The target was a DUF4162 domain-containing protein from Micrococcaceae, a small domain whose family is often found at the end of ABC transporter ATPase subunits. The binder was a nanobody of 118 residues, numbered here sequentially along the chain.

Target sequence: MDRINLRGSGNTSAAAAALKALPGVQHVDGGGTGLILTVQDGPSVMPAIVTGAGTAGMAVTSVEIARPDLESVFLHLTGKALRD

Starting nanobody: QVQLQESGGGLVQPGGSLRLSCAASGSIFSIDFMGWYRQVPGKERELVATITNKDTTNFADSARGRFTISRGNAKNTVYLQMNNLKPEDTAVYYCWSLGLRPGYRSTWGQGTQVTVSS

This is the structural model for those sequences.
Amino acid sequence: MDRINLRGSGNTSAAAAALKALPGVQHVDGGGTGLILTVQDGPSVMPAIVTGAGTAGMAVTSVEIARPDLESVFLHLTGKALRD
Amino acid sequence: QVQLQESGGGLVQPGGSLRLSCAASGSIFSIDFMGWYRQVPGKERELVATITNKDTTNFADSARGRFTISRGNAKNTVYLQMNNLKPEDTAVYYCWSLGLRPGYRSTWGQGTQVTVSS
């Protein structure tokens, strides 16, 4: 299972409720400025998660994917930026 | 950094149409989502439509069937075609972008006013 860390502002409670109903989302936790989602496949559900949070009133400011091997995922995403 | 500039807002009669444009500049290859939010004074911004770098689109229920979102040939411009406009569509419309890479955050345009009134 992948974990997705959403951060943003607005109505995060309504966003959590809406995201719990989405296919492929097993668990939603958190509040305030951030939600942590447990999902079956992070890349495939990401458009629905970003859109679902936004339509529920949460303006998403950042997204982080938290997988079992966070260092490997981090290097993949940031490796291109380090070339600069 | 990504910079976003909106255009195309204005005053239109109910039932009319407008096309909003948003041009992105700067670190445009870091963008994974672009889209539009709108805000009525005193309320939270609400999402209207999104488009991904693979052209997957999603809409709020209030926009579905009346609005379309598309990307220009250069991929750094996004259009919101708004048809059959209603007074409740009156708002400031903000272009928005989001990158999924660590350290990247959402970026907002300065907004363009859309007013639907007779």

The structures and binding effects described here were computed, not measured. The site combined a helical face of the target, with M46, P47, V50, T51, G54 and T55, and a neighboring strand running from A59 to V63, with G10 in a nearby loop. It was largely nonpolar, edged by small polar residues, and none of the residues just named carries a charge. In the starting model, binder residues F33 (CDR1) and L98 (CDR3) lay against the helix, while W96 and S106 (both CDR3) reached the strand. Framework residues Y37, E44, L47 and W108 completed the interface. Each step below was compared with the best design so far.

### Step 1

The mutations were F33→H, T52→I and N58→S. Together they were expected to hurt binding, so the starting design remained the best design so far. F33 had rested on target residues M46, P47 and V50, T52 on P47, and N58 on T51. The model could not place the new side chains reliably. Histidine is more polar than phenylalanine, which probably suited this nonpolar patch less well, but the three changes were not separated.

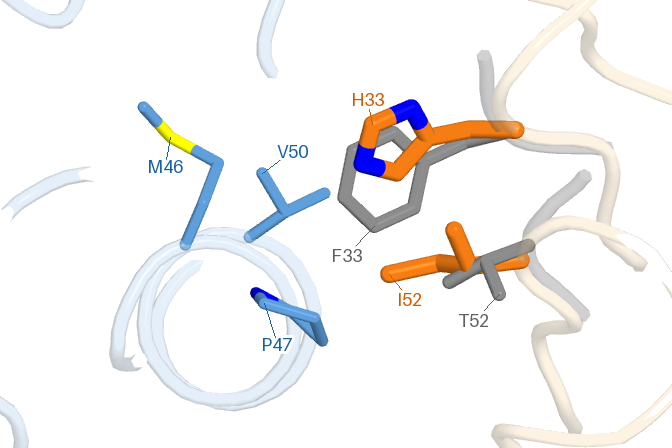
F33→H and T52→I, laid onto the earlier design's pose, near target residues M46, P47 and V50; old side chains are gray, new ones orange and the target blue. Only one of the repeated predictions is pictured each time, with dashes for its possible hydrogen bonds; the description keeps to bonds found in a majority of the models.

### Step 2

This step combined N58→D, R105→I and S106→R. A large loss of predicted binding followed, and the set was dropped. The side chain of S106 had hydrogen-bonded to the backbone of target V60, its backbone had paired with that of T61, and N58 had touched T51. R105 had only grazed T61 and S62. No trustworthy pose emerged for the variant. A long, charged arginine in place of a small serine was probably hard to fit against the strand, though the other two mutations may have contributed.

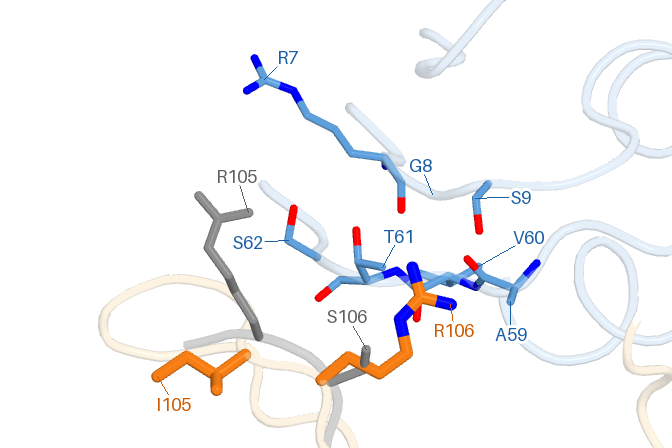
S106→R and R105→I, laid onto the earlier design's pose, near target residues R7, G8, S9, A59, V60, T61 and S62.

### Step 3

L98→Q, R101→K and R105→N, all in CDR3, were tried together. The combination was expected to hurt badly, and the best design so far did not change. L98 had been in contact with V50 on the target helix; R101 had no lasting contact, and R105 touched the strand only lightly. The new arrangement could not be modelled with confidence. Replacing a nonpolar side chain with a polar amide beside V50 is a likely part of the cost.

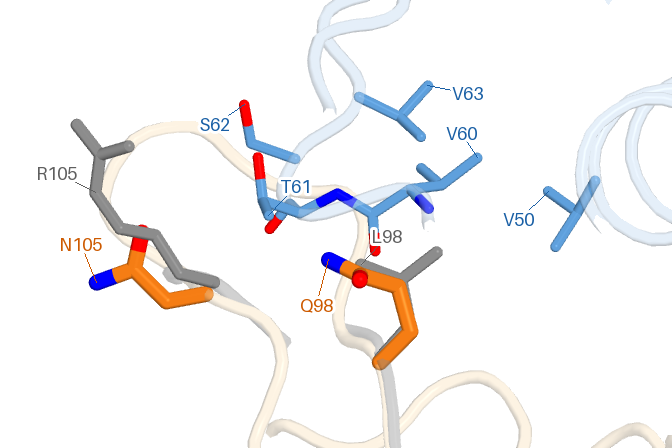
L98→Q and R105→N, laid onto the earlier design's pose, near target residues V50, V60, T61, S62 and V63.

### Step 4

Here F33→Q in CDR1 was joined by R101→S and P102→R in CDR3. Predicted binding fell sharply, and the starting design was kept. Of the three original residues, only F33 had a steady place at the interface, against M46, P47 and V50. Glutamine lacks the aromatic ring that had covered those residues, which may explain some of the loss in this setting. The model gave no dependable position for any of the new side chains.

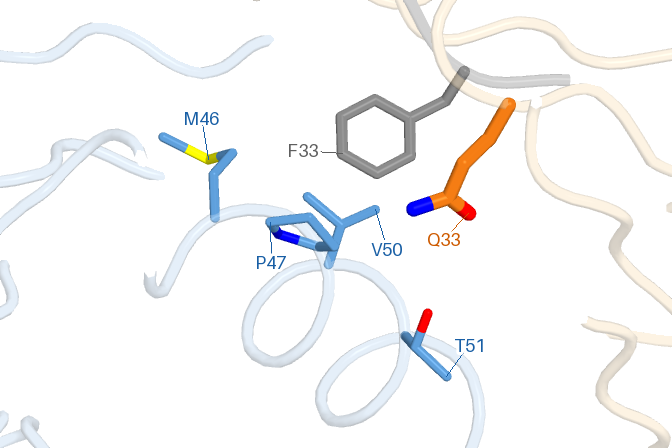
F33→Q near target residues M46, P47, V50 and T51.

### Step 5

F33→L was paired with Y104→H in CDR3. The pair was expected to hurt, and neither mutation was carried forward. This time the variant could be placed: L33 kept its contact with V50 but lost those with M46 and P47. H104, like Y104 before it, made only slight contact with the strand. Leucine is smaller than phenylalanine and has no ring, so it probably covered less of the helix.

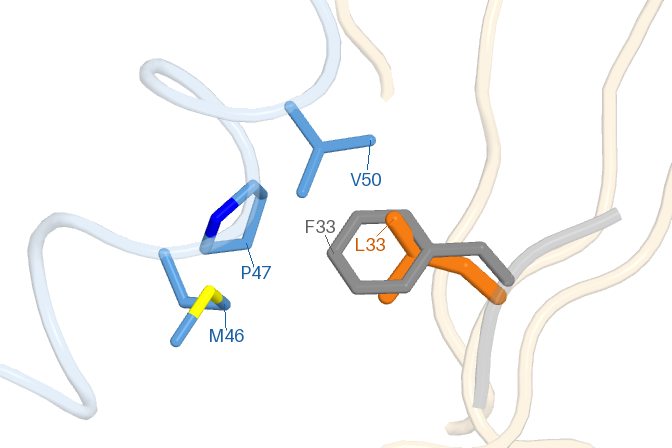
F33→L near target residues M46, P47 and V50.

### Step 6

Three mutations came together: F33→V, R101→L and Y104→T. They were expected to weaken binding greatly, leaving the best design so far as it was. F33 had supplied the main contact among these positions, on M46, P47 and V50, whereas Y104 had brushed T61 and S62 and R101 had done little. Valine is nonpolar but much smaller than phenylalanine, so it probably could not fill the same space. The model offered no reliable pose to check this.

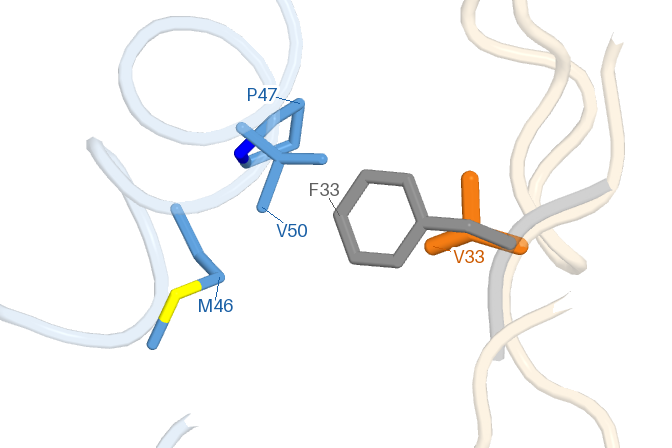
F33→V, laid onto the earlier design's pose, near target residues M46, P47 and V50.

### Step 7

The set was F33→L, L98→Q and Y104→E. A severe loss was predicted, and the set was rejected. F33 and L98 had both touched V50, with F33 also covering M46 and P47, while Y104 had only brushed T61 and S62. Putting a polar glutamine where leucine had met V50 is a likely part of the cost. Without a confident pose, the shares of the three mutations could not be divided.

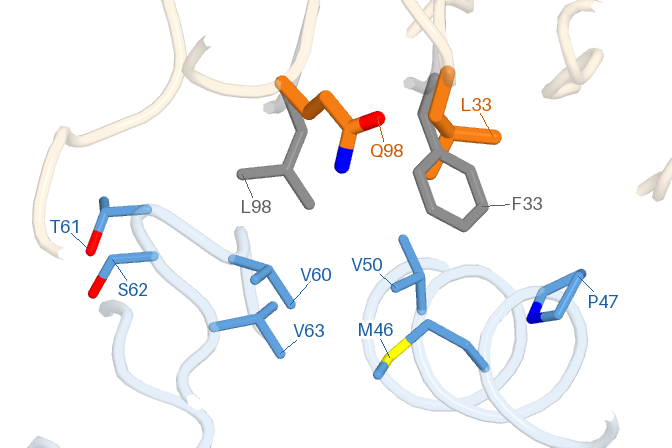
F33→L and L98→Q, laid onto the earlier design's pose, near target residues M46, P47, V50, V60, T61, S62 and V63.

### Step 8

T52→F in CDR2 was combined with L98→S and R105→Y in CDR3. Binding was expected to suffer heavily, and the best design so far stayed in place. T52 had rested on P47 and L98 on V50, while R105 had little to do with the target. Serine is small and polar, so it probably left V50 poorly covered. Two added aromatic rings did not rescue the combination, and the model could not settle where they went.

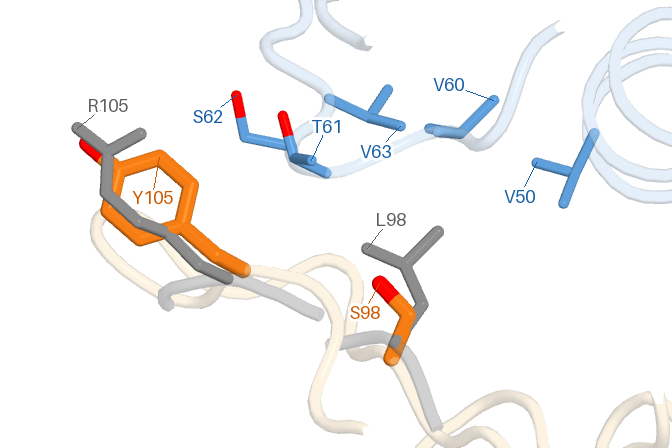
L98→S and R105→Y, laid onto the earlier design's pose, near target residues V50, V60, T61, S62 and V63.

### Step 9

F33→L returned, now with R101→S. The pair was expected to hurt strongly, and it was set aside. R101 had made no steady contact, so the contacts point more toward F33, whose ring had covered M46, P47 and V50. Leucine's smaller size may again have mattered. Even so, the pair was not split, and the absence of a reliable pose leaves the role of R101 open.

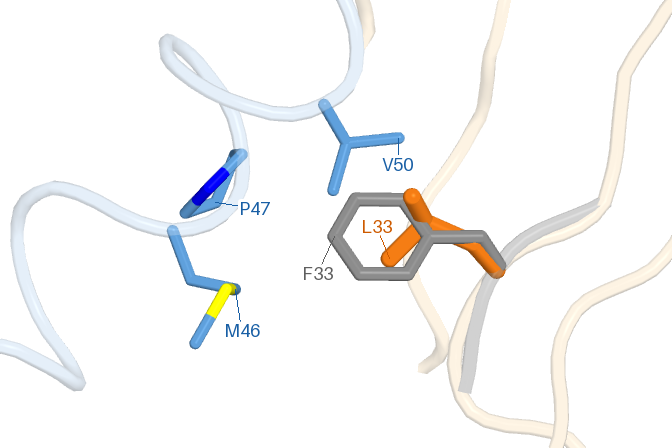
F33→L, laid onto the earlier design's pose, near target residues M46, P47 and V50.

### Step 10

T50→F and T52→D in CDR2 accompanied L98→S in CDR3. The predicted effect was a large loss, and the starting design was retained. T50 had hydrogen-bonded to target T51, T52 had touched P47, and L98 had touched V50. Phenylalanine cannot make a side-chain hydrogen bond like threonine's, aspartate brought a charge to P47, and serine is smaller and more polar than leucine. Any of these could have contributed; the new positions were not modelled with confidence.

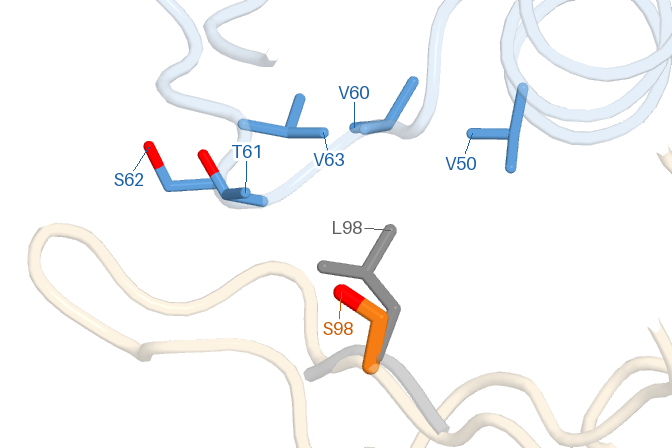
L98→S, laid onto the earlier design's pose, near target residues V50, V60, T61, S62 and V63.

### Step 11

The mutations were F33→Y and P102→R. Together they were expected to help, and this became the best design so far. Y33 held the same ground as F33, on M46, P47 and V50. R102 came only lightly near target E64, where the opposite charges are at least compatible. Elsewhere, the side chain of framework residue Y37 gained hydrogen bonds to the backbone of M58 and V60, while T52 lost its contact with P47. Tyrosine probably suited the site because it keeps an aromatic ring, but the gain cannot be assigned to either mutation alone.

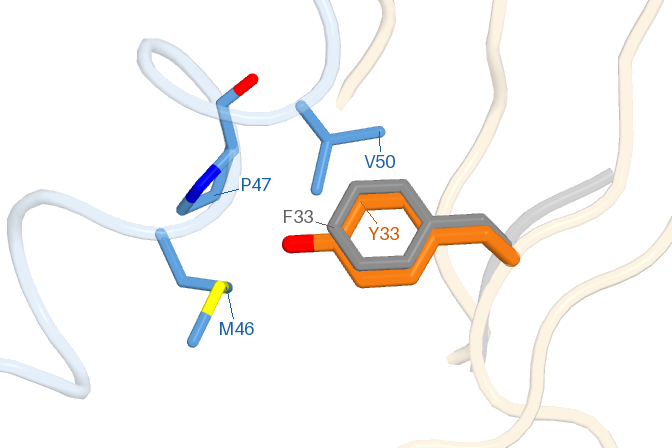
F33→Y near target residues M46, P47 and V50.

### Step 12

From that design, Y33→Q, W96→Q and S106→I were made together. Binding was expected to improve, and all three mutations were carried forward. The binder shifted on the target. Q33 kept P47 and gained a hydrogen bond to T51; Q96 kept the bond to the backbone of V60 but lost the packing of W96 on V50 and V60. I106 gave up the hydrogen bonds of S106 and instead met V50, V60, T61, S62 and V63. L98 also reached M46 and P47, and L100 reached P43, while Y37 lost its two new hydrogen bonds and L47 its backbone bond to G54. Larger, nonpolar isoleucine probably suited the strand well, though the shift makes the gain a shared one.

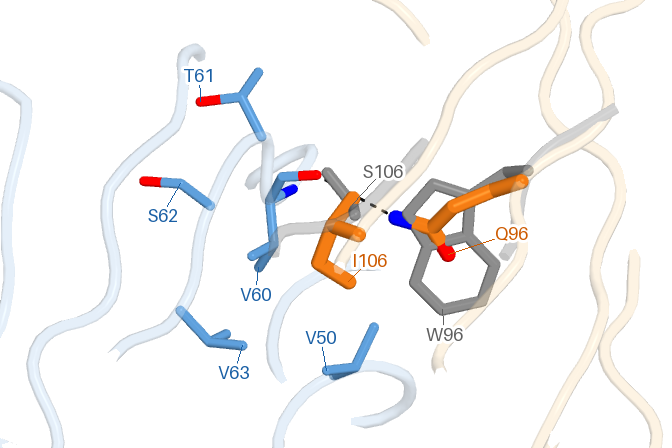
S106→I and W96→Q, with the old binder laid onto the new pose, near target residues V50, V60, T61, S62 and V63.

### Step 13

T50→S, T52→M and Y104→W were tried on the new best design. The result was expected to hurt, so the design from the previous step was kept. In that design, Y104 lay against M46, V63 and I65; W104 kept all three and added P43. M52 also settled on P47, and S50 kept its hydrogen bond to T51 but not its packing there. Against these gains, Q33 lost P47 and L100 lost P43 and M46. The bulkier side chains may have displaced their neighbors, but the contacts do not settle the matter.

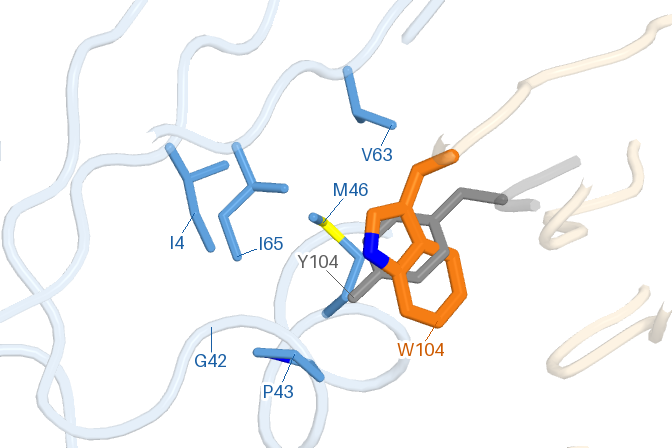
Y104→W near target residues I4, G42, P43, M46, V63 and I65.

### Step 14

Q33→A in CDR1 and N58→K in CDR2 were made as a pair. A large loss was predicted, and the best design so far was unchanged. Q33 had rested on P47 and hydrogen-bonded to T51, a residue that N58 also touched. Alanine is too small and nonpolar to replace glutamine's hydrogen bond, which is a probable source of harm. The charged lysine may have added to it, and no dependable pose was available to tell them apart.

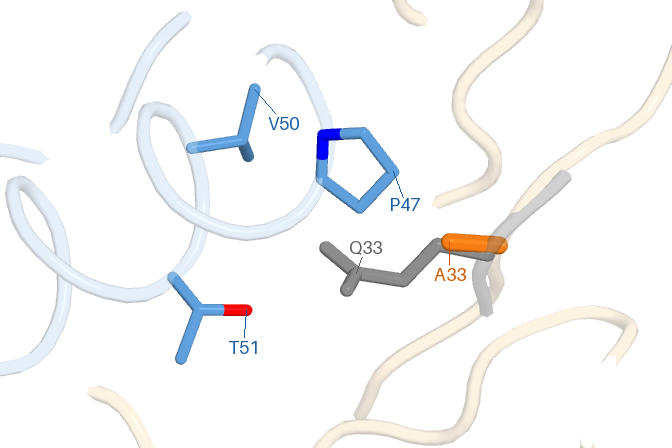
Q33→A, laid onto the earlier design's pose, near target residues P47, V50 and T51.

### Step 15

Three neighboring CDR3 residues changed: G99→A, L100→S and R101→G. The set was expected to help, and it became the best design so far. L100 had touched P43 and M46, whereas S100 made no steady contact. Residues 99 and 101 had none before or after. The listed contacts therefore do not explain the gain; they show only a loss. An effect on the loop itself is possible, but nothing here isolates it.

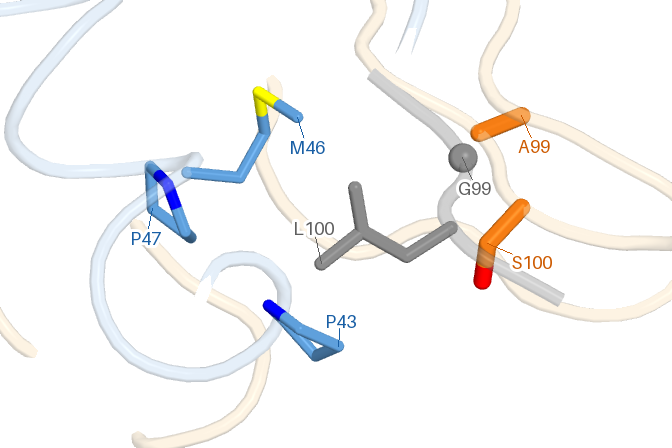
L100→S and G99→A near target residues P43, M46 and P47.

### Step 16

L98→E and Y104→D were introduced together. Predicted binding dropped heavily, and both mutations were discarded. L98 had lain on M46, P47 and V50, and Y104 on M46, V63 and I65, all nonpolar target residues. Two negative charges in such surroundings were probably poorly tolerated. The model gave no firm placement for either, and the pair leaves their separate costs unknown.

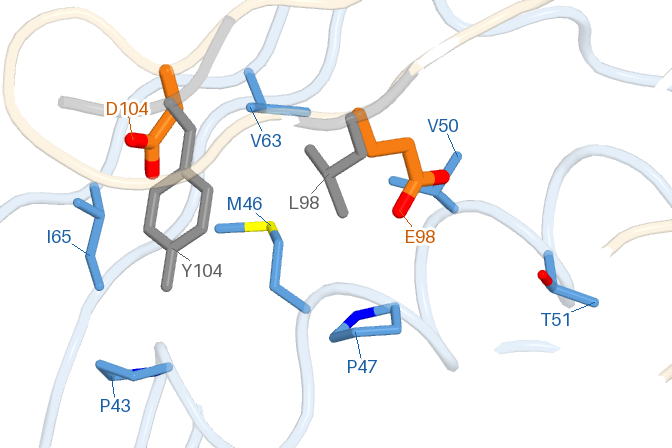
L98→E and Y104→D, laid onto the earlier design's pose, near target residues P43, M46, P47, V50, T51, V63 and I65.

### Step 17

D55→G and T56→S in CDR2 were joined by Q96→W in CDR3. The set was expected to hurt, and it was not adopted. Residues 55 and 56 made no steady contact in either version. W96 met V50 but lost the hydrogen bond of Q96 to the backbone of V60, and L98 lost its contacts with P47 and V50. L47 exchanged T51 for T55. Tryptophan's bulk probably crowded L98, although the two CDR2 mutations cannot be excluded as contributors.

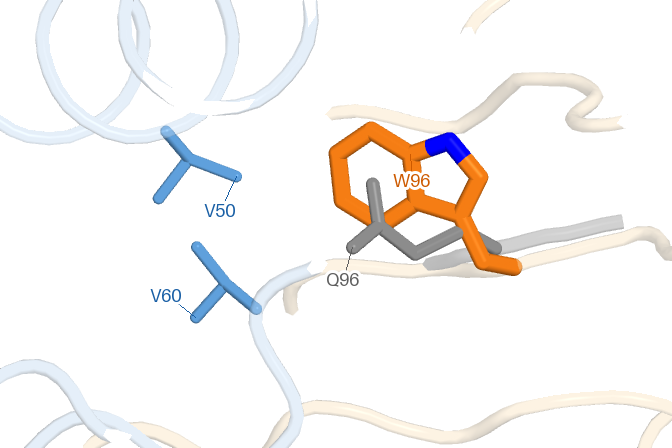
Q96→W near target residues V50 and V60.

### What this target wants from a binder

The design from step 15 finished as the overall best, and it was expected to bind far better than the starting nanobody.

Final nanobody: QVQLQESGGGLVQPGGSLRLSCAASGSIFSIDQMGWYRQVPGKERELVATITNKDTTNFADSARGRFTISRGNAKNTVYLQMNNLKPEDTAVYYCQSLASGRGYRITWGQGTQVTVSS

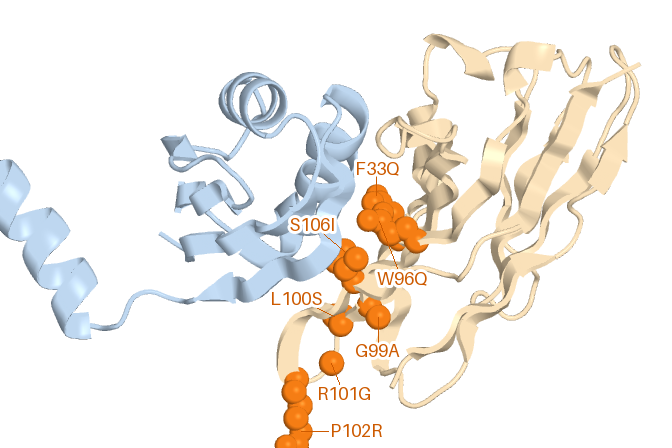
The whole final complex, with the target in pale blue, the binder in pale orange and the side chains that differ from the start as orange spheres.

The predictions favor a nonpolar core with a few well-placed polar contacts around it. At position 98, leucine covered target residues M46, P47 and V50; glutamine, serine and glutamate there appeared only in combinations with large predicted losses. At 106, isoleucine spread over V50 and the strand from V60 to V63, and it arrived with a gain, whereas arginine arrived with a large loss. At 104, tyrosine lay on M46, V63 and I65. Histidine, threonine, glutamate, aspartate and even tryptophan there all came in losing sets, so neither polarity nor extra bulk looked promising.

Position 33 depended on its surroundings. An aromatic residue suited the early pose, but glutamine was accepted once 96 and 106 changed with it, and in the final model it bonded to T51 and the backbone of P47. Glutamine at 96 bonded to the backbone of V60, and the return to tryptophan came with a loss. In CDR2, T50 bonded to T51, while N58 touched T51 and bonded to T55. Every replacement tried at either position belonged to a losing set, which favors keeping both. Framework residues Y37, E44, L47 and W108 also supported the interface but were never varied.

The main things to avoid are charges facing the nonpolar helix and strand, and small side chains where a larger one covers the helix. More contact was not a sure guide: W104 added some and lost, while S100 gave some up in a winning set. Because every step changed at least two residues, these lessons are best read as leanings, to be checked one mutation at a time.